A leucine in a helix near the C terminus of the target, a bacterial MIP18 family-like domain-containing protein, marks the place where both chains of an antibody Fv converge.

Target sequence: MEEKLMRALHEVLDPEYPVNVVDLGLVRGVAYDKGKARVRLTFTSLGCPCTEIIKEDIRNRLLQVEGVQEVEIEEVFEPWSAEDISPKGRLILLQLGVT

Starting Fv: VH: QVQLPESGPRLVKPSETLSLTCSVSGESISNLLNLFTWIRQHPGKGLEWIGNINASGKTLYSPSLKTRLTISIDTSKNQFYLRLNSATAADTAVYYCARSIIILSPDGSDLILKVVWGQGTTVTVSS VL: DIVMTQSPLSLPVTPGEPASISCRSSQSLEESEDLYVLDWYLQKPGQSPQLLIYLASTRASGVPDRFSGSGSGTYFTLKISRVEAEDVGVYYCMQKTSSGVTFGQGTKVEIK

In silico complex, binder last:
């Protein structure tokens, strides 16, 4: 189940960085228990209004996964840096001209 | 089905501005994953990259052309544009526009690149 | 500026024969471990270029499996296991880095 949740999260894009939230390094943990999906999420800047957009997009996408009845998103205080972007994420940004 | 016809004057006088339009049909150009590119091909020669622009308007230009070059995008018209100032006979070429998009495979494990090219338009720079 | 050098520049082939085209870059194309932004295009006579291979070795959608790409660092190869008549045209390698895009000179493949 957790693999299904991670695959689904690859479809959720950051509105500022056109890279999915997993390859951008925002997802810090995923868990599943009895119909509840839990996502540990960091953010690129404090208080950015795009954080609420990302959380809503994650919730909507994960509720479409079979077996998921509710989604809990925990914001974590783990710093994000550009080094958290995956190799695939860096390649996508390079192809799109974003460095 | 995505199509990218190029349009603009086919004859340009030296010192004037070469201006081309790429009209995108079949889908919106506002998708953040789009990259739009201009390429040219001189008579009997290979392909030369001119520059690109993403959906948010960020550009990258060929170093040899960048002092004369402007690429822009208008998402409301579903178009992007090439302007090359101070044209010379050396700018005579077939000009192509292209759209590339990078997406993830359905399971998120692989990168899929899709590229569509226009049919090309010949621009001649002469007196 | 990264220079892309193709060899050979002209490649006459007999249908059913294998073909191989090399592309060498003036500096490494590695963006991340084992990821190389090196693409191959085919321009058939009278047509716009079409993508064959991207990231050195990945076939584009709809490209027959007789086409394969390989290589690393500064040296890359496109192979056609059995050339067909429809494979004639000019093949280009292309690199993309943060400094921009360059094409190789092209390799003209034709039936001899």
């Amino acid at each position: 189940m957790e693999e299904k949740l991670m695959r689904a999260l690859h479809e959720v894009l950051d509105p500022e960085y056109p890279v999915n939230v997993v390859d951008l390094g925002l997802v810090r943990g995923v868990a599943y228990d009895k119909g509840k999906a839990r996502v540990r999420l960091t953010f690129t800047s404090l208080g950015c209004p795009c954080t609420e957009i990302i959380k809503e997009d994650i919730r909507n996408r994960l509720l479409q996964v079979e077996g998921v009845q509710e989604v809990e998103i925990e914001e974590v205080f783990e710093p994000w840096s550009a080094e958290d972007i995956s190799p695939k994420g860096r390649l996508i940004l390079l192809q799109l001209g974003v460095t | 089905q995505v199509q990218l016809p190029e349009s603009g004057p086919r004859l340009v006088k030296p010192s004037e501005t070469l201006s081309l339009t790429c009209s995108v049909s079949g889908e919106s150009i506002s998708n953040l994953l789009n990259l739009f590119t201009w390429i040219r091909q001189h008579p009997g020669k290979g392909l030369e990259w001119i520059g690109n622009i993403n959906a948010s308007g960020k550009t990258l230009y060929s170093p040899s052309l960048k002092t004369r070059l402007t690429i822009s995008i208008d998402t409301s018209k579903n178009q992007f544009y090439l302007r090359l100032n101070s044209a010379t006979a050396a700018d005579t070429a077939v000009y192509y526009c292209a759209r590339s998009i990078i997406i993830l495979s359905p399971d998120g494990s692989d990168l899929i690149l899709k590229v569509v090219w226009g049919q090309g338009t010949t621009v001649t720079v002469s007196s | 500026d990264i220079v892309m050098t193709q060899s050979p520049l002209s490649l006459p082939v007999t249908p059913g024969e294998p073909a191989s085209i090399s592309c060498r870059s003036s500096q490494s194309l590695e963006e991340s471990e084992d990821l190389y932004v090196l693409d191959w295009y085919l321009q058939k006579p009278g047509q716009s270029p079409q993508l064959l291979i991207y990231l050195a070795s990945t076939r584009a959608s709809g490209v027959p499996d007789r086409f394969s790409g390989s290589g690393s660092g500064t040296y890359f190869t496109l192979k056609i296991s059995r050339v067909e008549a429809e494979d004639v045209g000019v093949y280009y390698c292309m690199q993309k880095t943060s400094s921009g895009v360059t094409f190789g000179q092209g390799t003209k493949v034709e039936i001899k």

That leucine is L91. Binder residues carry HC (heavy chain) or LC (light chain), unprefixed residues are the target's, and numbering is sequential along each chain. All structures and binding outcomes here are computed, and none is measured.

At the start, HC L111, LC E31 and LC L55 surround L91, while HC I102 lies against I92 and Q95. CDR-H2 hydrogen-bonds to the backbone of L96 and G97, and CDR-H1 reaches P18 in a separate loop. Each mutant is built on and compared with the best design so far, called the reference.

## Mutant 1: HC 35

HC L35N replaces a CDR-H1 leucine that only grazes Q95 and L96. It likely leaves predicted complex formation about unaffected, and the reference stays. Asparagine grazes the same residues, which suggests that polarity matters little at so loose a contact.

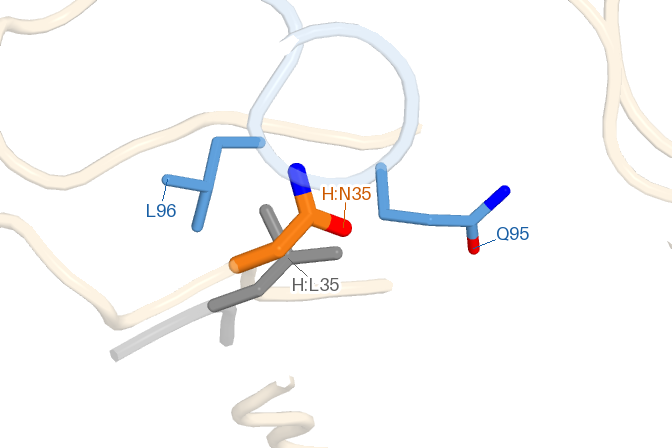
HC L35N beside Q95 and L96, with the old side chain gray, the new one orange and target residues blue. These views use one predicted model apiece and draw its polar contacts as dashes; some don't hold up in repeat predictions, and the text doesn't count them.

## Mutant 2: HC 32 and 107, LC 96

HC L32G/D107S and LC K96V alter residues that respectively rest on P18, brush R7 and lie against Q95. Predicted binding under these replacements is impaired, and they are dropped. The complex cannot be placed reliably. Glycine removes the side chain that meets P18, a plausible cost, but no replacement is isolated.

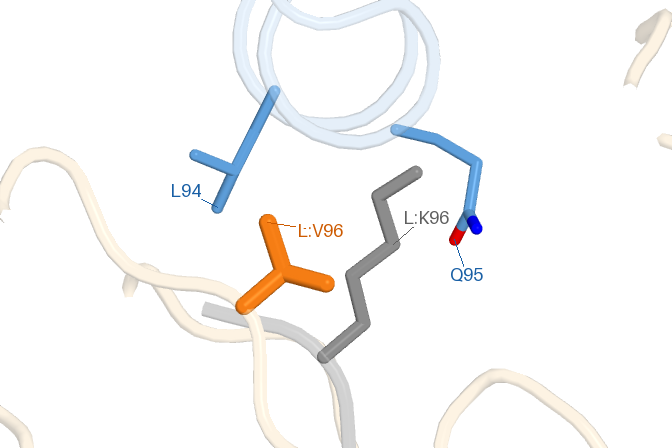
LC K96V with L94 and Q95.

## Mutant 3: HC 104, LC 55 and 96

Consider HC L104S with LC L55W/K96Y. HC L104 skims N20 and D23, LC L55 contacts L91, and LC K96 contacts Q95. Predicted affinity is neither clearly raised nor lowered, so the reference stands. Tryptophan keeps the L91 contact and tyrosine adds a hydrogen bond to the Q95 backbone. Losses elsewhere, including HC L111 against L91, may offset any gain.

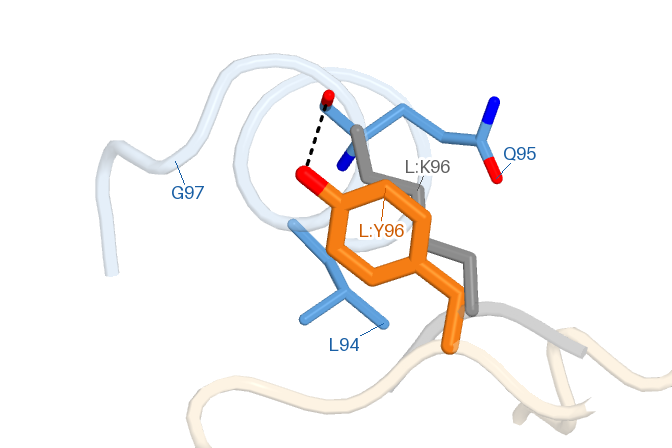
LC K96Y with L94, Q95 and G97.

## Mutant 4: HC 35, LC 35

HC L35H and LC L35T replace the leucine grazing Q95 and L96 and the CDR-L1 leucine resting on P87. This binder is expected to bind less avidly than the reference and is set aside. No dependable arrangement emerges. Making both positions more polar may weaken nonpolar contact, though their effects cannot be separated.

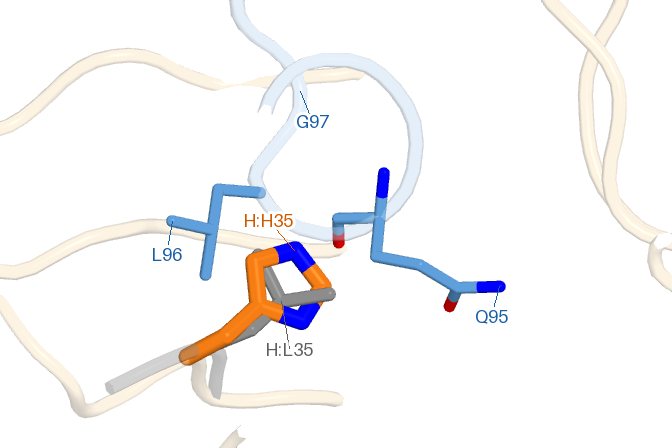
HC L35H, laid onto the earlier design's pose, with Q95, L96 and G97.

## Mutant 5: LC 32

LC S32Y enlarges a CDR-L1 serine that sits against P87. According to the prediction, this mutant binds better, and it becomes the reference. The tyrosine has no consistent target partner in this model, and HC L33 and HC G108 lose interactions, so the contacts do not explain the gain.

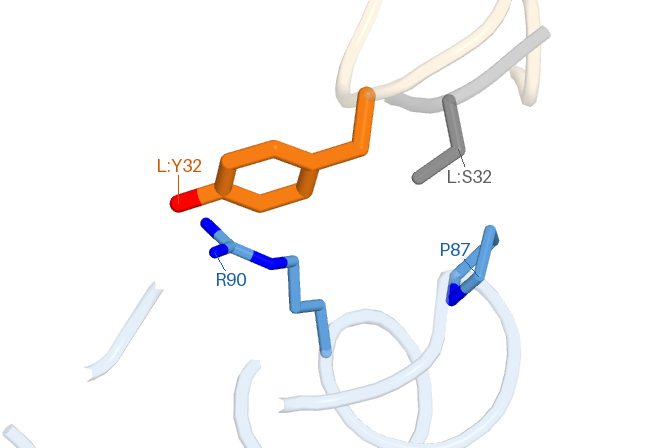
LC S32Y with P87 and R90.

## Mutant 6: LC 34 and 96

LC D34G/K96M changes an aspartate with no lasting target contact and a lysine that now both lies against Q95 and hydrogen-bonds to its backbone. The pair makes for a worse predicted binder and is discarded. The modelled placement is too uncertain to interpret. Methionine's side chain cannot donate that hydrogen bond and glycine may loosen CDR-L1, but both explanations are conjecture.

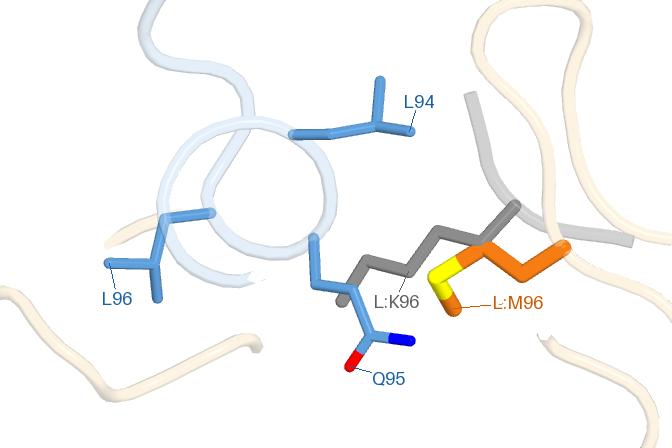
LC K96M with L94, Q95 and L96.

## Mutant 7: HC 107, LC 35

HC D107K reverses a charge that brushes R7, and LC L35V shortens a leucine currently without a steady partner. Together they likely leave predicted complex formation about unchanged, and neither is kept. Valine meets P87, R90 and L91, while HC N54 loses its hydrogen bond and other HC contacts shift. The changes may cancel.

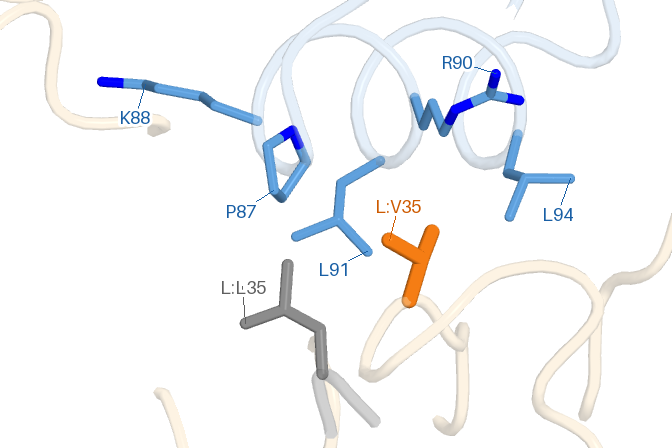
LC L35V with P87, K88, R90, L91 and L94.

## Mutant 8: HC 108

HC G108N adds a side chain to a CDR-H3 glycine that just reaches K88. Predicted binding is improved, and this mutant becomes the reference. Asparagine settles against H10 in the N-terminal helix. Reaching this additional surface probably outweighs the lost hydrogen bond between the HC S109 backbone and K88.

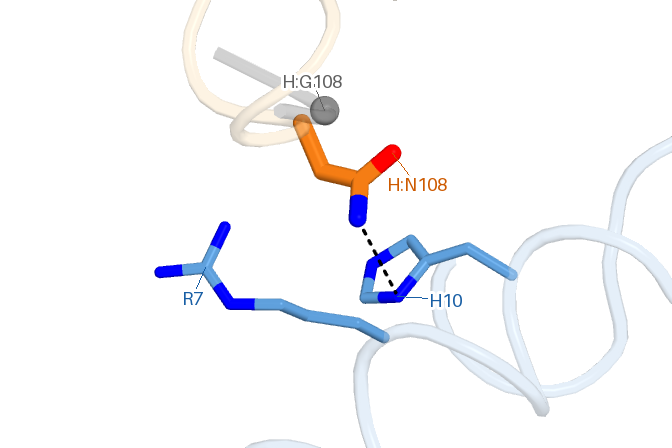
HC G108N with R7 and H10.

## Mutant 9: HC 58, LC 31 and 96

Consider HC K58I with LC E31F/K96L. In the reference, HC K58 grazes V98, LC E31 has no stable contact, and LC K96 lies along L94 and Q95, hydrogen-bonding to the latter's backbone. Predicted affinity is raised, and all three replacements carry forward.

Phenylalanine covers R90, L91 and L94, leucine retains contact with Q95, and isoleucine only skims G97 and V98. The HC N108 backbone also gains a hydrogen bond to K88. An aromatic ring plausibly suits the helix's leucines better than a carboxylate does, although the credit belongs to the set. The lysine's hydrogen bond appears dispensable here.

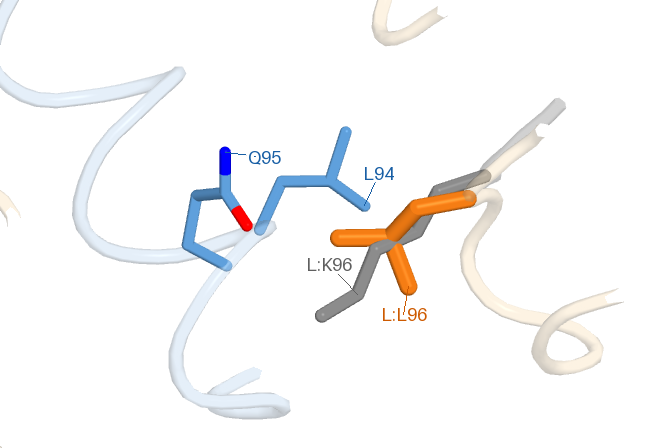
LC K96L with L94 and Q95.

## Mutant 10: LC 55

LC L55T replaces the CDR-L2 leucine resting on L91. The binder should, by prediction, bind less avidly than the reference, so leucine stays. Threonine makes no sustained target contact. Since tryptophan reaches L91 and is tolerated in mutant 3, this position seems to need nonpolar reach.

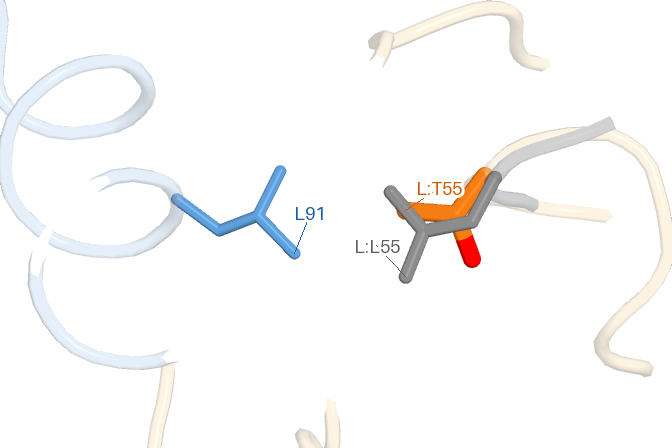
LC L55T with L91.

## Mutant 11: HC 35, LC 32

HC L35N and LC Y32S replace a leucine now seated against Q95 and L96 and a tyrosine now lying on R90. According to the prediction, this mutant binds worse, and it is dropped. Asparagine hydrogen-bonds to the Q95 backbone, while serine only grazes P87 and R90. Mutants 1 and 5 point to the lost tyrosine as the likelier cause, though HC L35 may matter more than before.

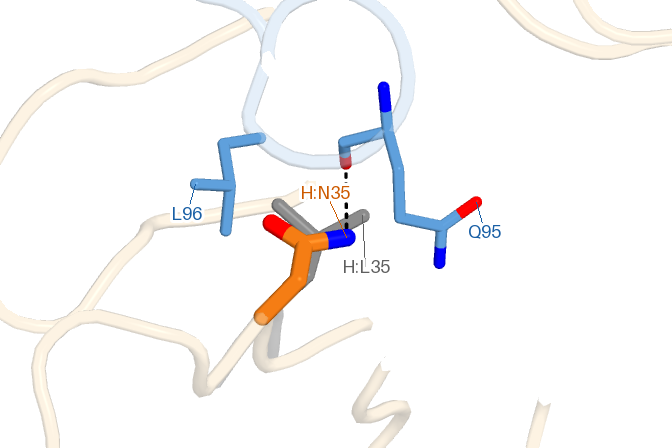
HC L35N with Q95 and L96.

## Mutant 12: HC 32 and 101

HC L32R/I101L changes the leucine on P18 and a CDR-H3 isoleucine without regular target contact. The pair makes for a better predicted binder and becomes the reference.

Arginine lies against P15 and P18 and hydrogen-bonds to the backbone of D14, P15 and Y17, while HC L33 regains P18. Loops often expose carbonyl oxygens, which suit arginine's hydrogen-bond donors. HC L101 remains unengaged, so arginine is the likelier contributor, though it is not tested alone.

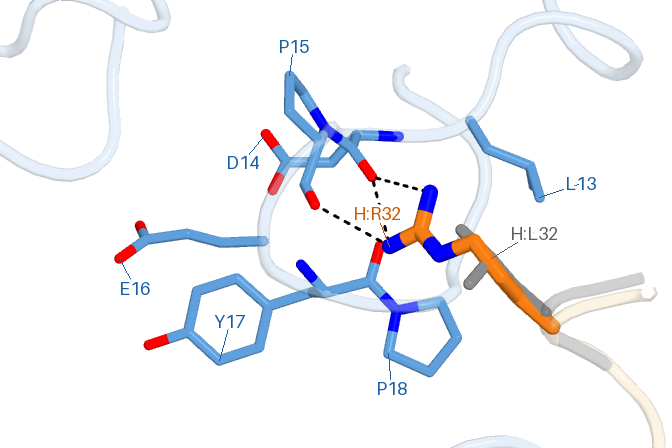
HC L32R with the target loop from L13 to P18.

## Mutant 13: HC 110, LC 31 and 32

HC D110Y and LC F31L/Y32I replace an aspartate brushing K88, the phenylalanine over R90, L91 and L94, and the tyrosine on R90. The combination is predicted to strongly disfavor complex formation and is rejected. Leucine keeps the same partners, isoleucine meets P87 and R90, and HC Y110 finds no steady partner. HC R32 loses its bond to Y17, and HC L104 leaves H10. The aromatic rings may offer broader coverage, but the contacts only partly explain so large a drop.

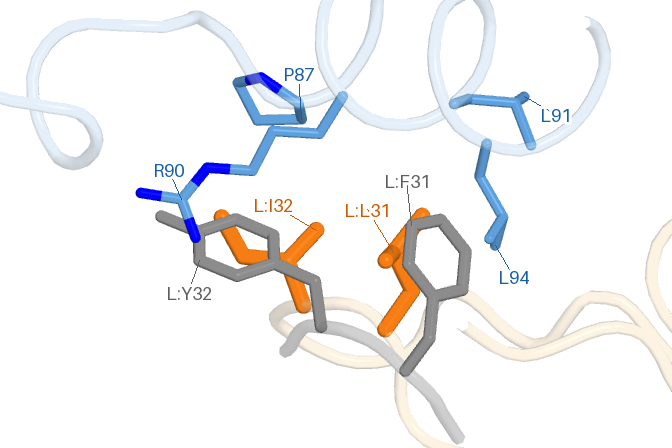
LC F31L/Y32I with P87, R90, L91 and L94.

## Mutant 14: HC 32 and 108, LC 32

HC R32E/N108G and LC Y32S replace the residues engaging the D14 to P18 loop, H10 and R90, respectively. Predicted binding is greatly impaired, and the reference stays. Glutamate touches P18 but makes none of arginine's hydrogen bonds, and nearby D14 and E16 may repel it. Glycine keeps the backbone bond to K88 but loses H10, and serine scarcely reaches R90. These losses probably add up.

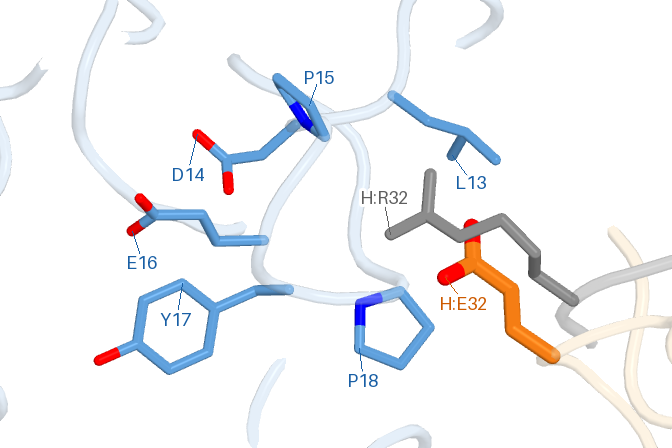
HC R32E with the target loop from L13 to P18.

## Mutant 15: HC 34

Consider HC N34T, at a CDR-H1 asparagine that skims L96. Predicted affinity is neither appreciably raised nor lowered, and the replacement is not kept. Threonine also skims L96, suggesting a peripheral position, although HC L104 slips off H10 and HC L111 off K88.

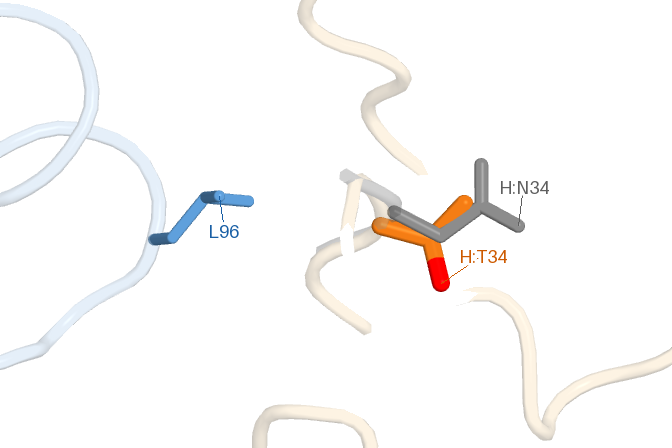
HC N34T with L96.

## What the target favors

The best design is mutant 12, carrying HC L32R/K58I/I101L/G108N and LC E31F/S32Y/K96L. It is predicted to bind far better than the starting Fv, with moderate confidence in the modelled interface.

Final Fv: VH: QVQLPESGPRLVKPSETLSLTCSVSGESISNRLNLFTWIRQHPGKGLEWIGNINASGITLYSPSLKTRLTISIDTSKNQFYLRLNSATAADTAVYYCARSLIILSPDNSDLILKVVWGQGTTVTVSS VL: DIVMTQSPLSLPVTPGEPASISCRSSQSLEFYEDLYVLDWYLQKPGQSPQLLIYLASTRASGVPDRFSGSGSGTYFTLKISRVEAEDVGVYYCMQLTSSGVTFGQGTKVEIK

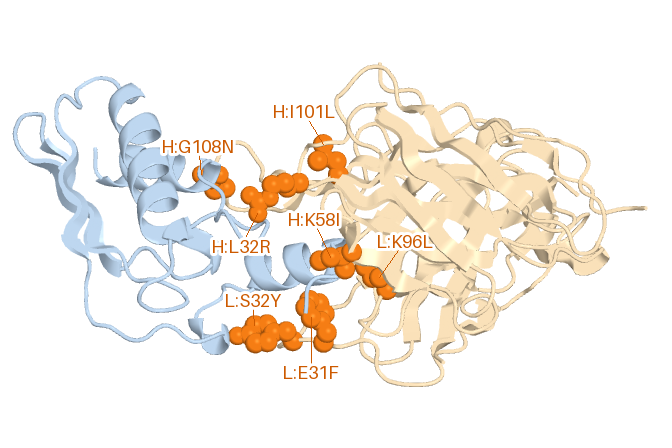
The final complex, with the target pale blue, the binder pale orange and side chains that differ from the start as orange spheres.

The predictions favor broad nonpolar coverage of the helix from P87 to L96. HC L35, HC I102, HC L111, LC L35, LC L55 and LC L96 supply aliphatic side chains, and aromatics at LC 31 and 32 cover the stretch around R90. LC 96 needs care, because leucine, valine and methionine are each tried only with other replacements, and only the leucine mutant improves.

Around this core, the models favor arginine at HC 32 for the D14 to Y17 backbone and asparagine at HC 108 against H10, and they retain HC N54's hydrogen bond to the target's L96 backbone. They argue against a short polar residue at LC 55 and, less directly, against glycine or glutamate at HC 32 and against giving up the CDR-L1 aromatics.